Q: The target is haloacid dehalogenase type II from Hymenobacter: MQQPRSTSTSNSKVILFDVNETLLDMSKLKNALIKAFNNKAAFQQWFGLLLQYSLVDTVTNHYHDFRTIGDAALDMTAAMLQERTLKSAEKHKLLALMTELPAHKDVPDGLKMLAKAGYSLVALTNSTRSVLDEQLRYADIIHYFEQGLSVDDQRRYKPQLDVYHTAARQAGAEPASAILVAAHGWDIAGALHAGLAAGFIARKGQTLYPLAPSPTYQGKTLPEVAKQIIDKKAPQRP

The starting nanobody, numbered sequentially along the chain, is: QVQLVESGGGLVQVGGSLRLSCVVSGSIRRRSLMGWYRQAPGKRREMVADITSNGNPNYAGSVKGRFTISRDNAKKTSYLQMNNVKPEDTGVYYCRLGDFDDYWGQGTQVTVSS

Predicted starting complex, target first:
């Protein structure tokens, strides 16, 4: 296939970014949930249920979007913690915080490093496209991304392997040429099994899945992972 | 070097209209964000509006329905059309370009008189 006559012909430099926790600091939402349920476990319980039932929906082929599952997971969290069921308005207010999260302080510098090195940066989120757009604008990082991709368009959740294949190709790369960067061990495992390279950002409280392959790159911050990507980024010409 | 130059500020009566322009000199990355911020006396600088290179605008709640942001990519210019201005709109208006780095203009004064 003929390539354009510009320097943009290099599309082997694609990075897919997970967003929640990976790029965005979830502390505001965590604190609001702890307050709403008067329980320090509330965020971990809620977010765990949200992820678990996104997988349930994927394997049973009964798709709901991430916000819808999140709303249901608030009711489940109340029941499991033996707390009162929150009213619709309360749940709406809590879920709205998903679009009012700042970037982690290391993220803008790391994104800038990768963009200046010629990488095409692409968001890949379980959230809907509208939530993603609002998140990246609120965090003031939207201008680093070439595009934003949502599993909502595919109606299947990460880490289902086709999600990564489709996302890589939509970003202009074959899966073997793309890199997934994430702070969640399950996302790293999914990307590696899909044939992508992976960069793990070891955010507080996050760990790798030890039965999955090891990530290609890892560090405690996005700049550390970015440096490894850049230093090893050039595809070797045979 | 990238420079931003605002124009169109000045005195405007309550309920009136004013149009601000911001011209960028230098190269702009394809994916860039142009925006307008303002700072009233004694207050923090606040976002007024921004717009992506694809023409997707965003507005602060206080100006929604009254102000319109647009951009002309060929002229590397953003515009802020200010309609039905209020005394609360008084302040120094700054143009912003979000590219690899952030770039700011020097500011232009808008004063709303009763």
């Amino acid at each position: 296939m003929q390539q354009p006559r510009s320097t943009s012909t290099s599309n082997s430099k694609v990075i897919l970014f997970d967003v929640n926790e990976t790029l965005l600091d979830m502390s505001k939402l965590k604190n609001a949930l702890i307050k709403a349920f008067n329980n320090k476990a509330a965020f971990q319980q809620w977010f765990g249920l949200l992820l678990q039932y996104s997988l349930v929906d994927t394997v049973t082929n009964h798709y709901h979007d991430f916000r819808t599952i999140g709303d249901a997971a608030l009711d489940m969290t109340a029941a499991m913690l033996q707390e009162r069921t929150l009213k619709s308005a309360e749940k709406h207010k809590l879920l709205a915080l998903m679009t009012e999260l700042p970037a982690h302080k290391d993220v803008p510098d790391g994104l800038k490093m990768l963009a200046k090195a010629g990488y095409s940066l692409v968001a890949l989120t379980n959230s809907t496209r509208s939530v993603l757009d609002e998140q990246l604008r609120y965090a003031d990082i939207i201008h680093y991304f070439e595009q934003g991709l949502s599993v909502d368009d595919q109606r299947r959740y990460k880490p289902q392997l086709d999600v990564y294949h489709t996302a890589a190709r939509q970003a202009g790369a074959e899966p073997a040429s793309a890199i997934l960067v994430a702070a969640h061990g399950w996302d790293i495992a999914g990307a590696l099994h899909a044939g992508l390279a992976a960069g793990f950002i070891a955010r507080k409280g996050q760990t790798l899945y030890p039965l999955a392959p090891s990530p290609t790159y890892q560090g405690k911050t996005l700049p550390e992972v970015a440096k490894q990507i850049i230093d090893k980024k050039a595809p070797q010409r045979p | 070097q990238v420079q931003l130059v605002e124009s169109g500020g000045g005195l405007v009566q309550v309920g009136g209209s004013l149009r601000l322009s911001c011209v960028v000199s230098g190269s702009i990355r394809r994916r860039s964000l142009m925006g307008w911020y303002r700072q009233a006396p004694g207050k923090r600088r606040e976002m007024v509006a921004d717009i992506t290179s694809n023409g997707n605008p965003n507005y602060a709640g206080s100006v929604k329905g009254r102000f319109t942001i647009s951009r002309d990519n060929a002229k590397k210019t953003s515009y802020l059309q200010m309609n039905n201005v209020k005394p609360e709109d008084t302040g120094v208006y700054y143009c912003r370009l979000g590219d690899f780095d952030d770039y700011w203009g020097q500011g232009t004064q808008v004063t709303v008189s009763s």

A: All structures and effects here are computed by comparing modelled interfaces, and none is measured.

Q: Is the T52L variant predicted to strengthen or weaken binding to the target?

A: Predicted to weaken it. The edit trades a small polar threonine in CDR2 for a larger, greasy leucine. Neither the start nor the variant has a reliable placement on the target, so contacts cannot explain the drop. The start remains the baseline.

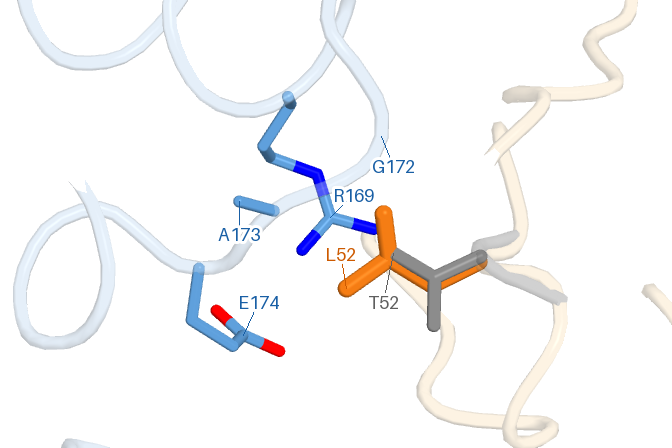
T52L is overlaid near target R169, G172, A173 and E174, with the old side chain gray, the new one orange and target residues blue. In every panel, a dashed line is a polar contact in that particular model; the discussion ignores those that don't recur across predictions.

Q: Do L33M in CDR1 and D99G and F100H in CDR3 together weaken or strengthen binding?

A: They weaken it in the prediction. CDR3 gives up a negative charge and swaps a hydrophobic ring for a polar one, while CDR1 gains a more flexible side chain. The placement is still uncertain, and no single edit can be blamed. All are dropped.

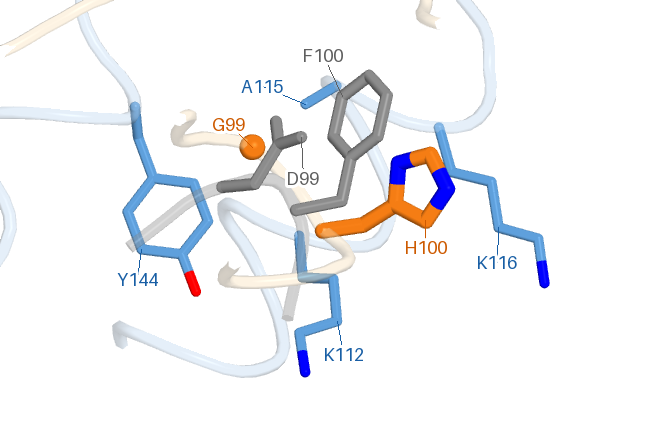
F100H and D99G are shown with target K112, A115, K116 and Y144.

Q: What happens to affinity when F100D is introduced into the binder?

A: Predicted affinity holds about steady. Replacing an aromatic ring with a short acid is a big chemical change, but with neither version docked convincingly, it says little about what this CDR3 position needs. The baseline stays.

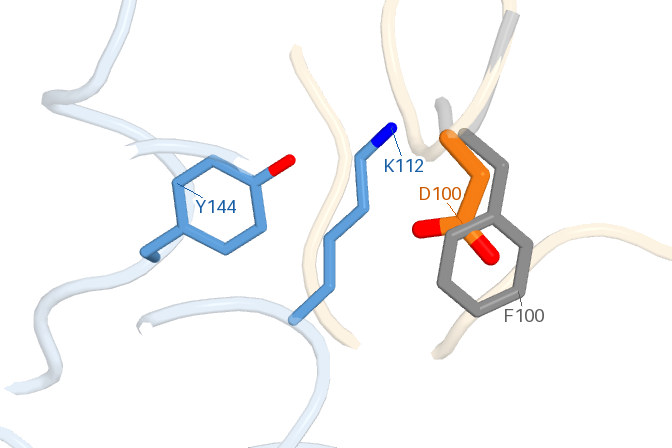
F100D is overlaid beside target K112 and Y144.

Q: Tell me what N56S, G98L and D99S do to affinity.

A: They lower it, as modelled. The set shortens a polar side chain in CDR2, and adds bulk and removes a charge in CDR3. Again there are no dependable contacts to offer a reason, and the edits are not kept.

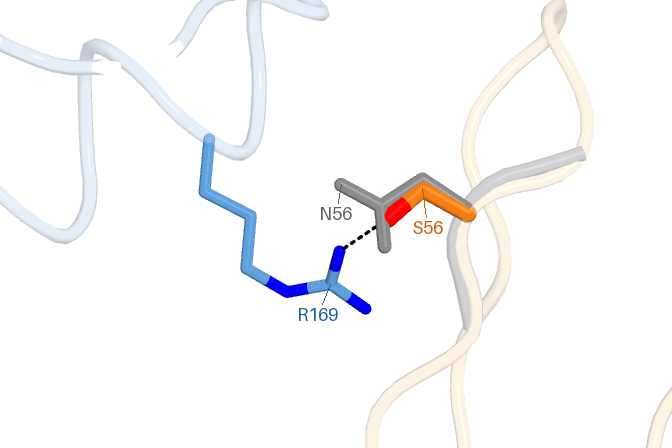
N56S is overlaid near target R169.

Q: Classify the effect of S32N, T52L and P57T on binding as increased, decreased or unchanged.

A: Increased, by prediction, and the nanobody now settles into a credible position. In CDR2, L52 rests against target R137 and I142, and T57 grazes R137. In CDR1, N32 just reaches target H143.

Leucine plausibly suits isoleucine and the hydrocarbon stretch of arginine. Yet T52L alone did worse, so any benefit seems to depend on one or both companions. All three edits enter the baseline.

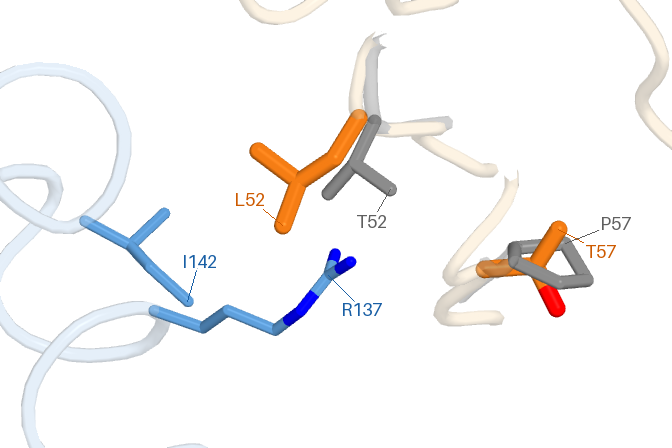
T52L and P57T are shown with target R137 and I142.

Q: Is the variant with L52S and R96Y predicted to bind more strongly or more weakly?

A: Much more weakly, the prediction says, and the placement becomes unreliable. In the baseline, L52 lies against target R137 and I142, and R96 in CDR3 forms a salt bridge with target D140. Serine offers little hydrophobic surface and tyrosine has no positive charge, so either loss could matter. Neither edit is kept.

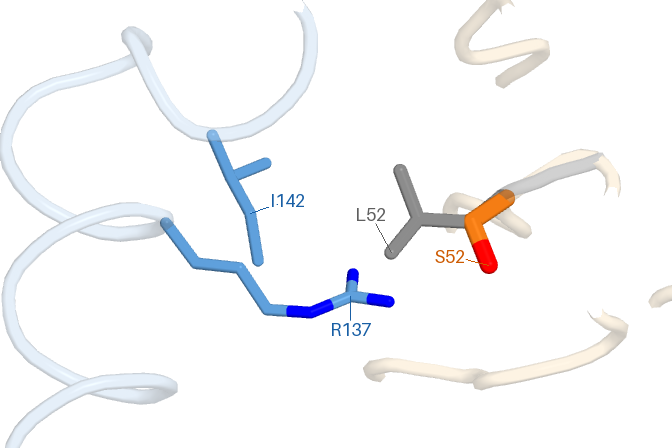
L52S is overlaid beside target R137 and I142.

Q: Do T57D, R96M and D99P weaken or strengthen binding?

A: They weaken predicted binding sharply, leaving no trustworthy docking. Binder T57 only brushed target R137, and D99 only brushed H143 and Y144, but R96 had the salt bridge to D140, which neutral methionine cannot make. That is a likely cause, though proline could also distort CDR3. The baseline holds.

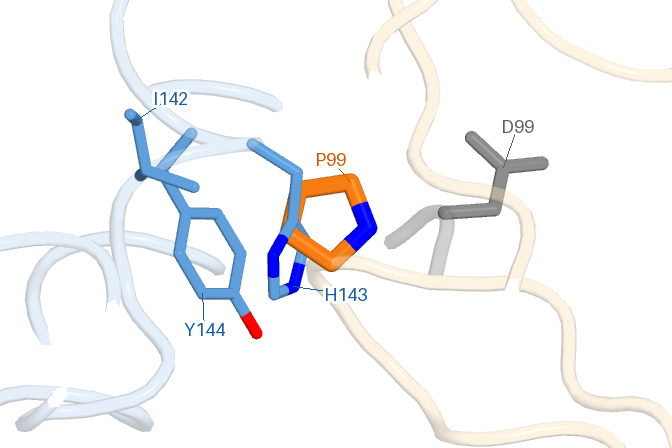
D99P is overlaid beside target I142, H143 and Y144.

Q: What happens to affinity with N58K?

A: Computed affinity stays about the same. The CDR2 asparagine leans on target R137, while lysine makes only glancing contact with R137 and Y138. A positive charge beside arginine might seem costly, but a long, flexible lysine may be able to point it away. N58 stays.

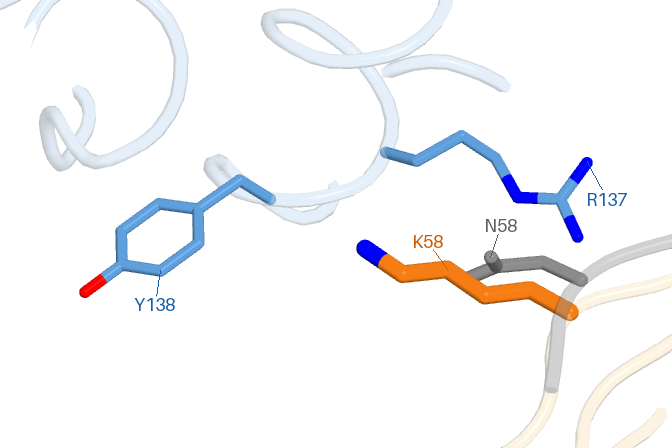
N58K is shown with target R137 and Y138.

Q: Tell me what D101S does to affinity.

A: It lowers predicted affinity a great deal. In the baseline, this CDR3 aspartate forms salt bridges with target K112 and K116. With uncharged serine, the model can no longer place the binder with confidence. Since the edit comes alone, it is good evidence that this baseline relies on an acid facing those lysines. D101 stays.

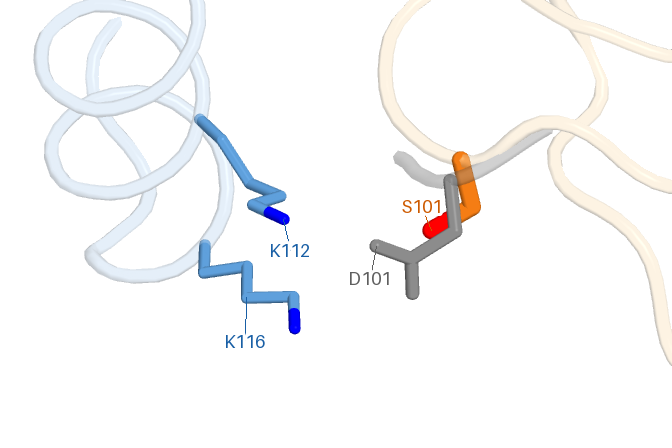
D101S is overlaid beside target K112 and K116.

Q: How would you classify binding with G98K and F100D?

A: Increased, according to the model. Binder G98 only skimmed target H143, whereas K98 lies against it and forms a salt bridge with D140. F100 rested on target A115 and K116, and D100 sits against K112 instead. Each new charge thus faces an opposite one.

Neighbours adjust too. The binder's D99 backbone gains a hydrogen bond to H143, and R29 moves its hydrogen bond from the H143 backbone to that of A115. Binder L33 leaves H143, and D101 loses its bridge to K112. F100D was neutral earlier, but on a different baseline, so the credit cannot be divided. Both edits are carried forward.

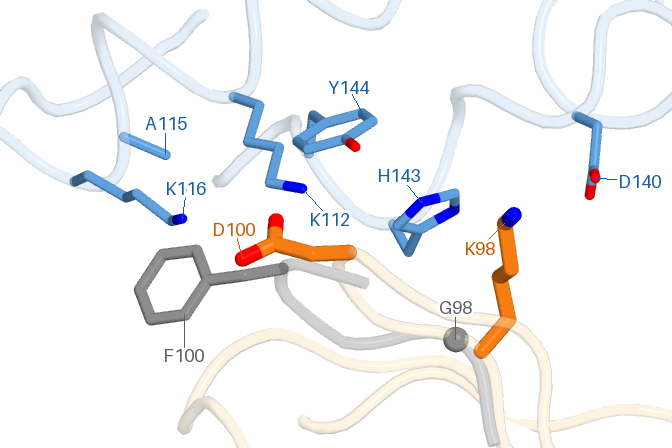
F100D and G98K are shown with target K112, A115, K116, D140, H143 and Y144.

Q: Is N56S on its own predicted to strengthen or weaken binding?

A: Predicted to weaken it. Asparagine and serine both hydrogen-bond to target R137 from this CDR2 position, so the local contacts don't explain the result. Farther away, binder R29 loses its hold on target A115, though that need not be the cause. N56 stays.

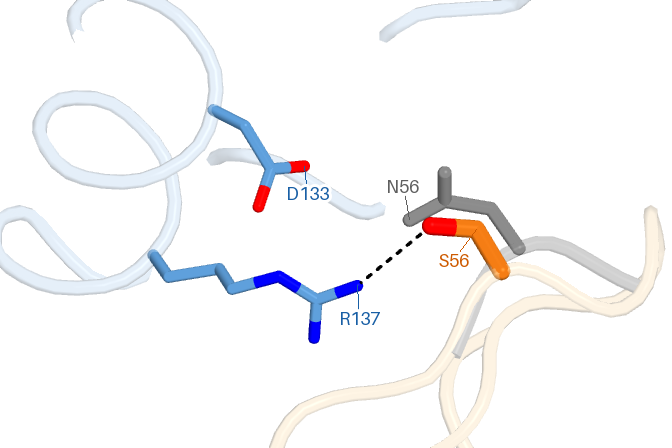
N56S is shown with target D133 and R137.

Q: Do R96H and D100S weaken or strengthen binding?

A: They weaken it greatly in the model, and the docking turns uncertain. Histidine is shorter than arginine and mostly neutral, a poor substitute in the salt bridge to target D140. Serine removes the acid beside target K112. CDR3 probably suffers from losing this charge matching, and both edits are discarded.

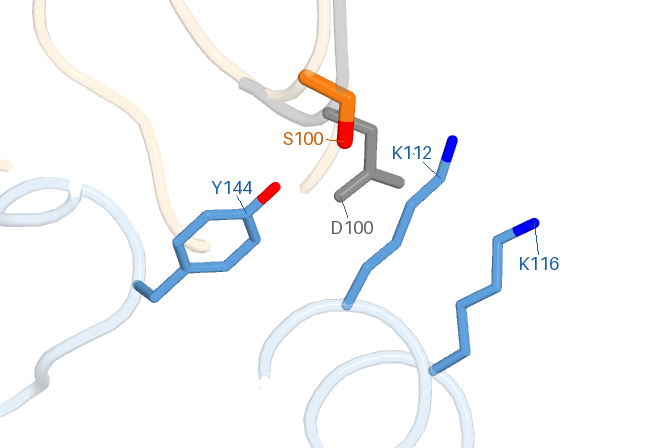
D100S is shown with target K112, K116 and Y144.

Q: What happens to affinity when R31Y, R96H and K98Y are introduced?

A: Predicted affinity falls steeply, with no credible placement left. R31 in CDR1 had a salt bridge to target E146. R96 and K98 both paired with D140, and K98 also lay against H143. The replacement rings offer surface but little or no positive charge, which likely suits these acids poorly. Their separate effects are unknown, and the baseline stands.

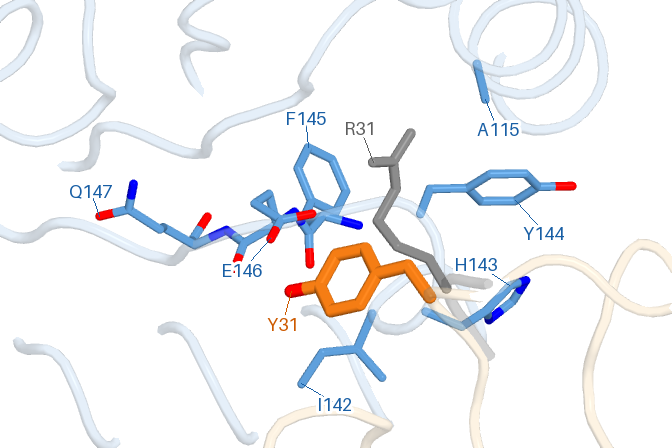
R31Y is overlaid among target A115 and the stretch from I142 to Q147.

Q: Tell me what R29S does to affinity.

A: It raises the modelled affinity. This CDR1 arginine lay against target A115 and K116 and hydrogen-bonded to the A115 backbone, while serine makes no lasting contact. Binder R31 now settles against A115 and gains a hydrogen bond to the Y144 backbone, giving up its packing against E146 but keeping that salt bridge. Binder K98 stays against D140, though no longer salt-bridged to it.

Perhaps the smaller residue makes room for R31, or removes a positive charge that sat uneasily near K116. R29S joins the baseline.

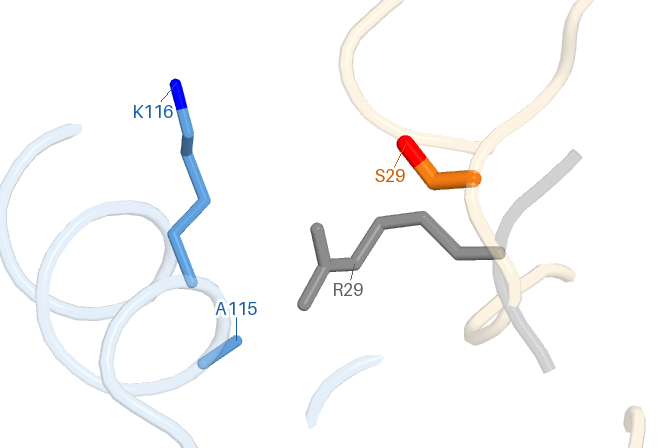
R29S is shown with target A115 and K116.

Q: Classify the effect of K98L and D100P on binding.

A: Decreased, and by a large predicted margin, with the placement now in doubt. Binder K98 lay along target D140 and H143, and D100 had a salt bridge to K112 and a hydrogen bond to Y144. Leucine puts a greasy group where an acid is close by. Proline can make neither of aspartate's bonds and restricts the backbone. Either could be responsible, and neither is kept.

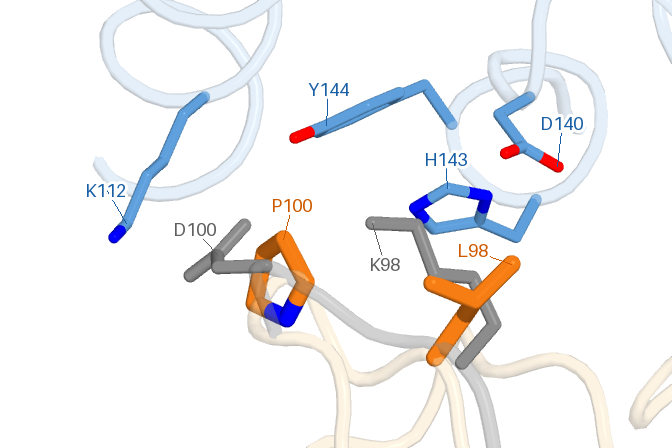
D100P and K98L are overlaid beside target K112, D140, H143 and Y144.

Q: Is the L52G variant predicted to strengthen or weaken binding?

A: Predicted to weaken it. Leucine now nestles against target I142 and H143, and glycine, having no side chain, makes no steady contact. This lone edit suggests that leucine's packing is useful in the present arrangement, even though adding leucine to the starting design did not help. L52 stays.

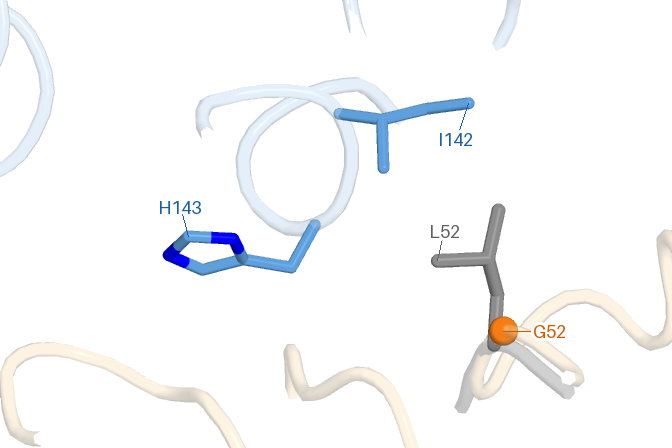
L52G is shown with target I142 and H143.

Q: Do N32M, N54L and D100E weaken or strengthen binding?

A: They weaken it greatly in the prediction, and the binder shifts on the target. M32 loses asparagine's light touch on target H143. In CDR2, N54 only grazed E146, while L54 presses against E146 and Q147 and makes a backbone-to-backbone hydrogen bond with E146. E100 keeps the bonds to K112 and Y144.

Those new contacts come with losses elsewhere. Binder R31 gives up its salt bridge to E146 and trades its hydrogen bond to the Y144 backbone for one to A115, while L52 leaves H143 and meets E146. The shift may cost more than it gains, but no single edit can be tied to it. All three are dropped.

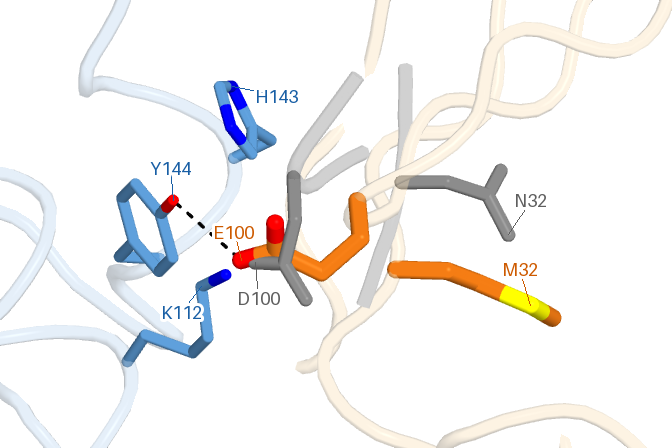
D100E and N32M are shown with target K112, H143 and Y144.

Q: Which design comes out best overall?

A: The one carrying R29S, S32N, T52L, P57T, G98K and F100D. It is predicted to bind far better than the start, with moderate confidence in its interface.

Its sequence is: QVQLVESGGGLVQVGGSLRLSCVVSGSISRRNLMGWYRQAPGKRREMVADILSNGNTNYAGSVKGRFTISRDNAKKTSYLQMNNVKPEDTGVYYCRLKDDDDYWGQGTQVTVSS

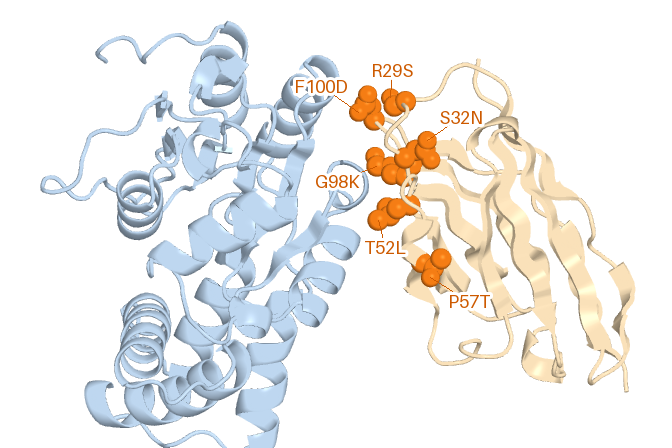
The whole final complex is shown with the target pale blue, the binder pale orange and side chains that differ from the start as orange spheres.

Q: What does this target want from a binder?

A: The predictions favor matched charges around a small hydrophobic contact. On the target's loops, E146 pairs with binder R30 and R31, and D140 pairs with R96, with K98 alongside. R31 also bonds to the backbone of target Y119 and Y144. Every variant replacing R96 fared far worse, although each had other edits too.

On the target's helices, the basic residues take acids: binder D50 meets R137, and D100 meets K112 while bonding to Y144. D101 mattered greatly when tested, before D100 was in place. Target I142 and H143 suit a leucine at binder position 52, and H143 also bonds to the D99 backbone. At position 29 the models prefer serine to arginine, and at 56 asparagine to serine, while 58 tolerates lysine. Binder D102 sits near the like-charged D140, a possible weakness that remains untested.

The predictions argue against removing the paired charges, stripping the side chain from position 52, and probably putting proline at 99 or 100. They also caution against adding contacts at the expense of those already holding the binder in place.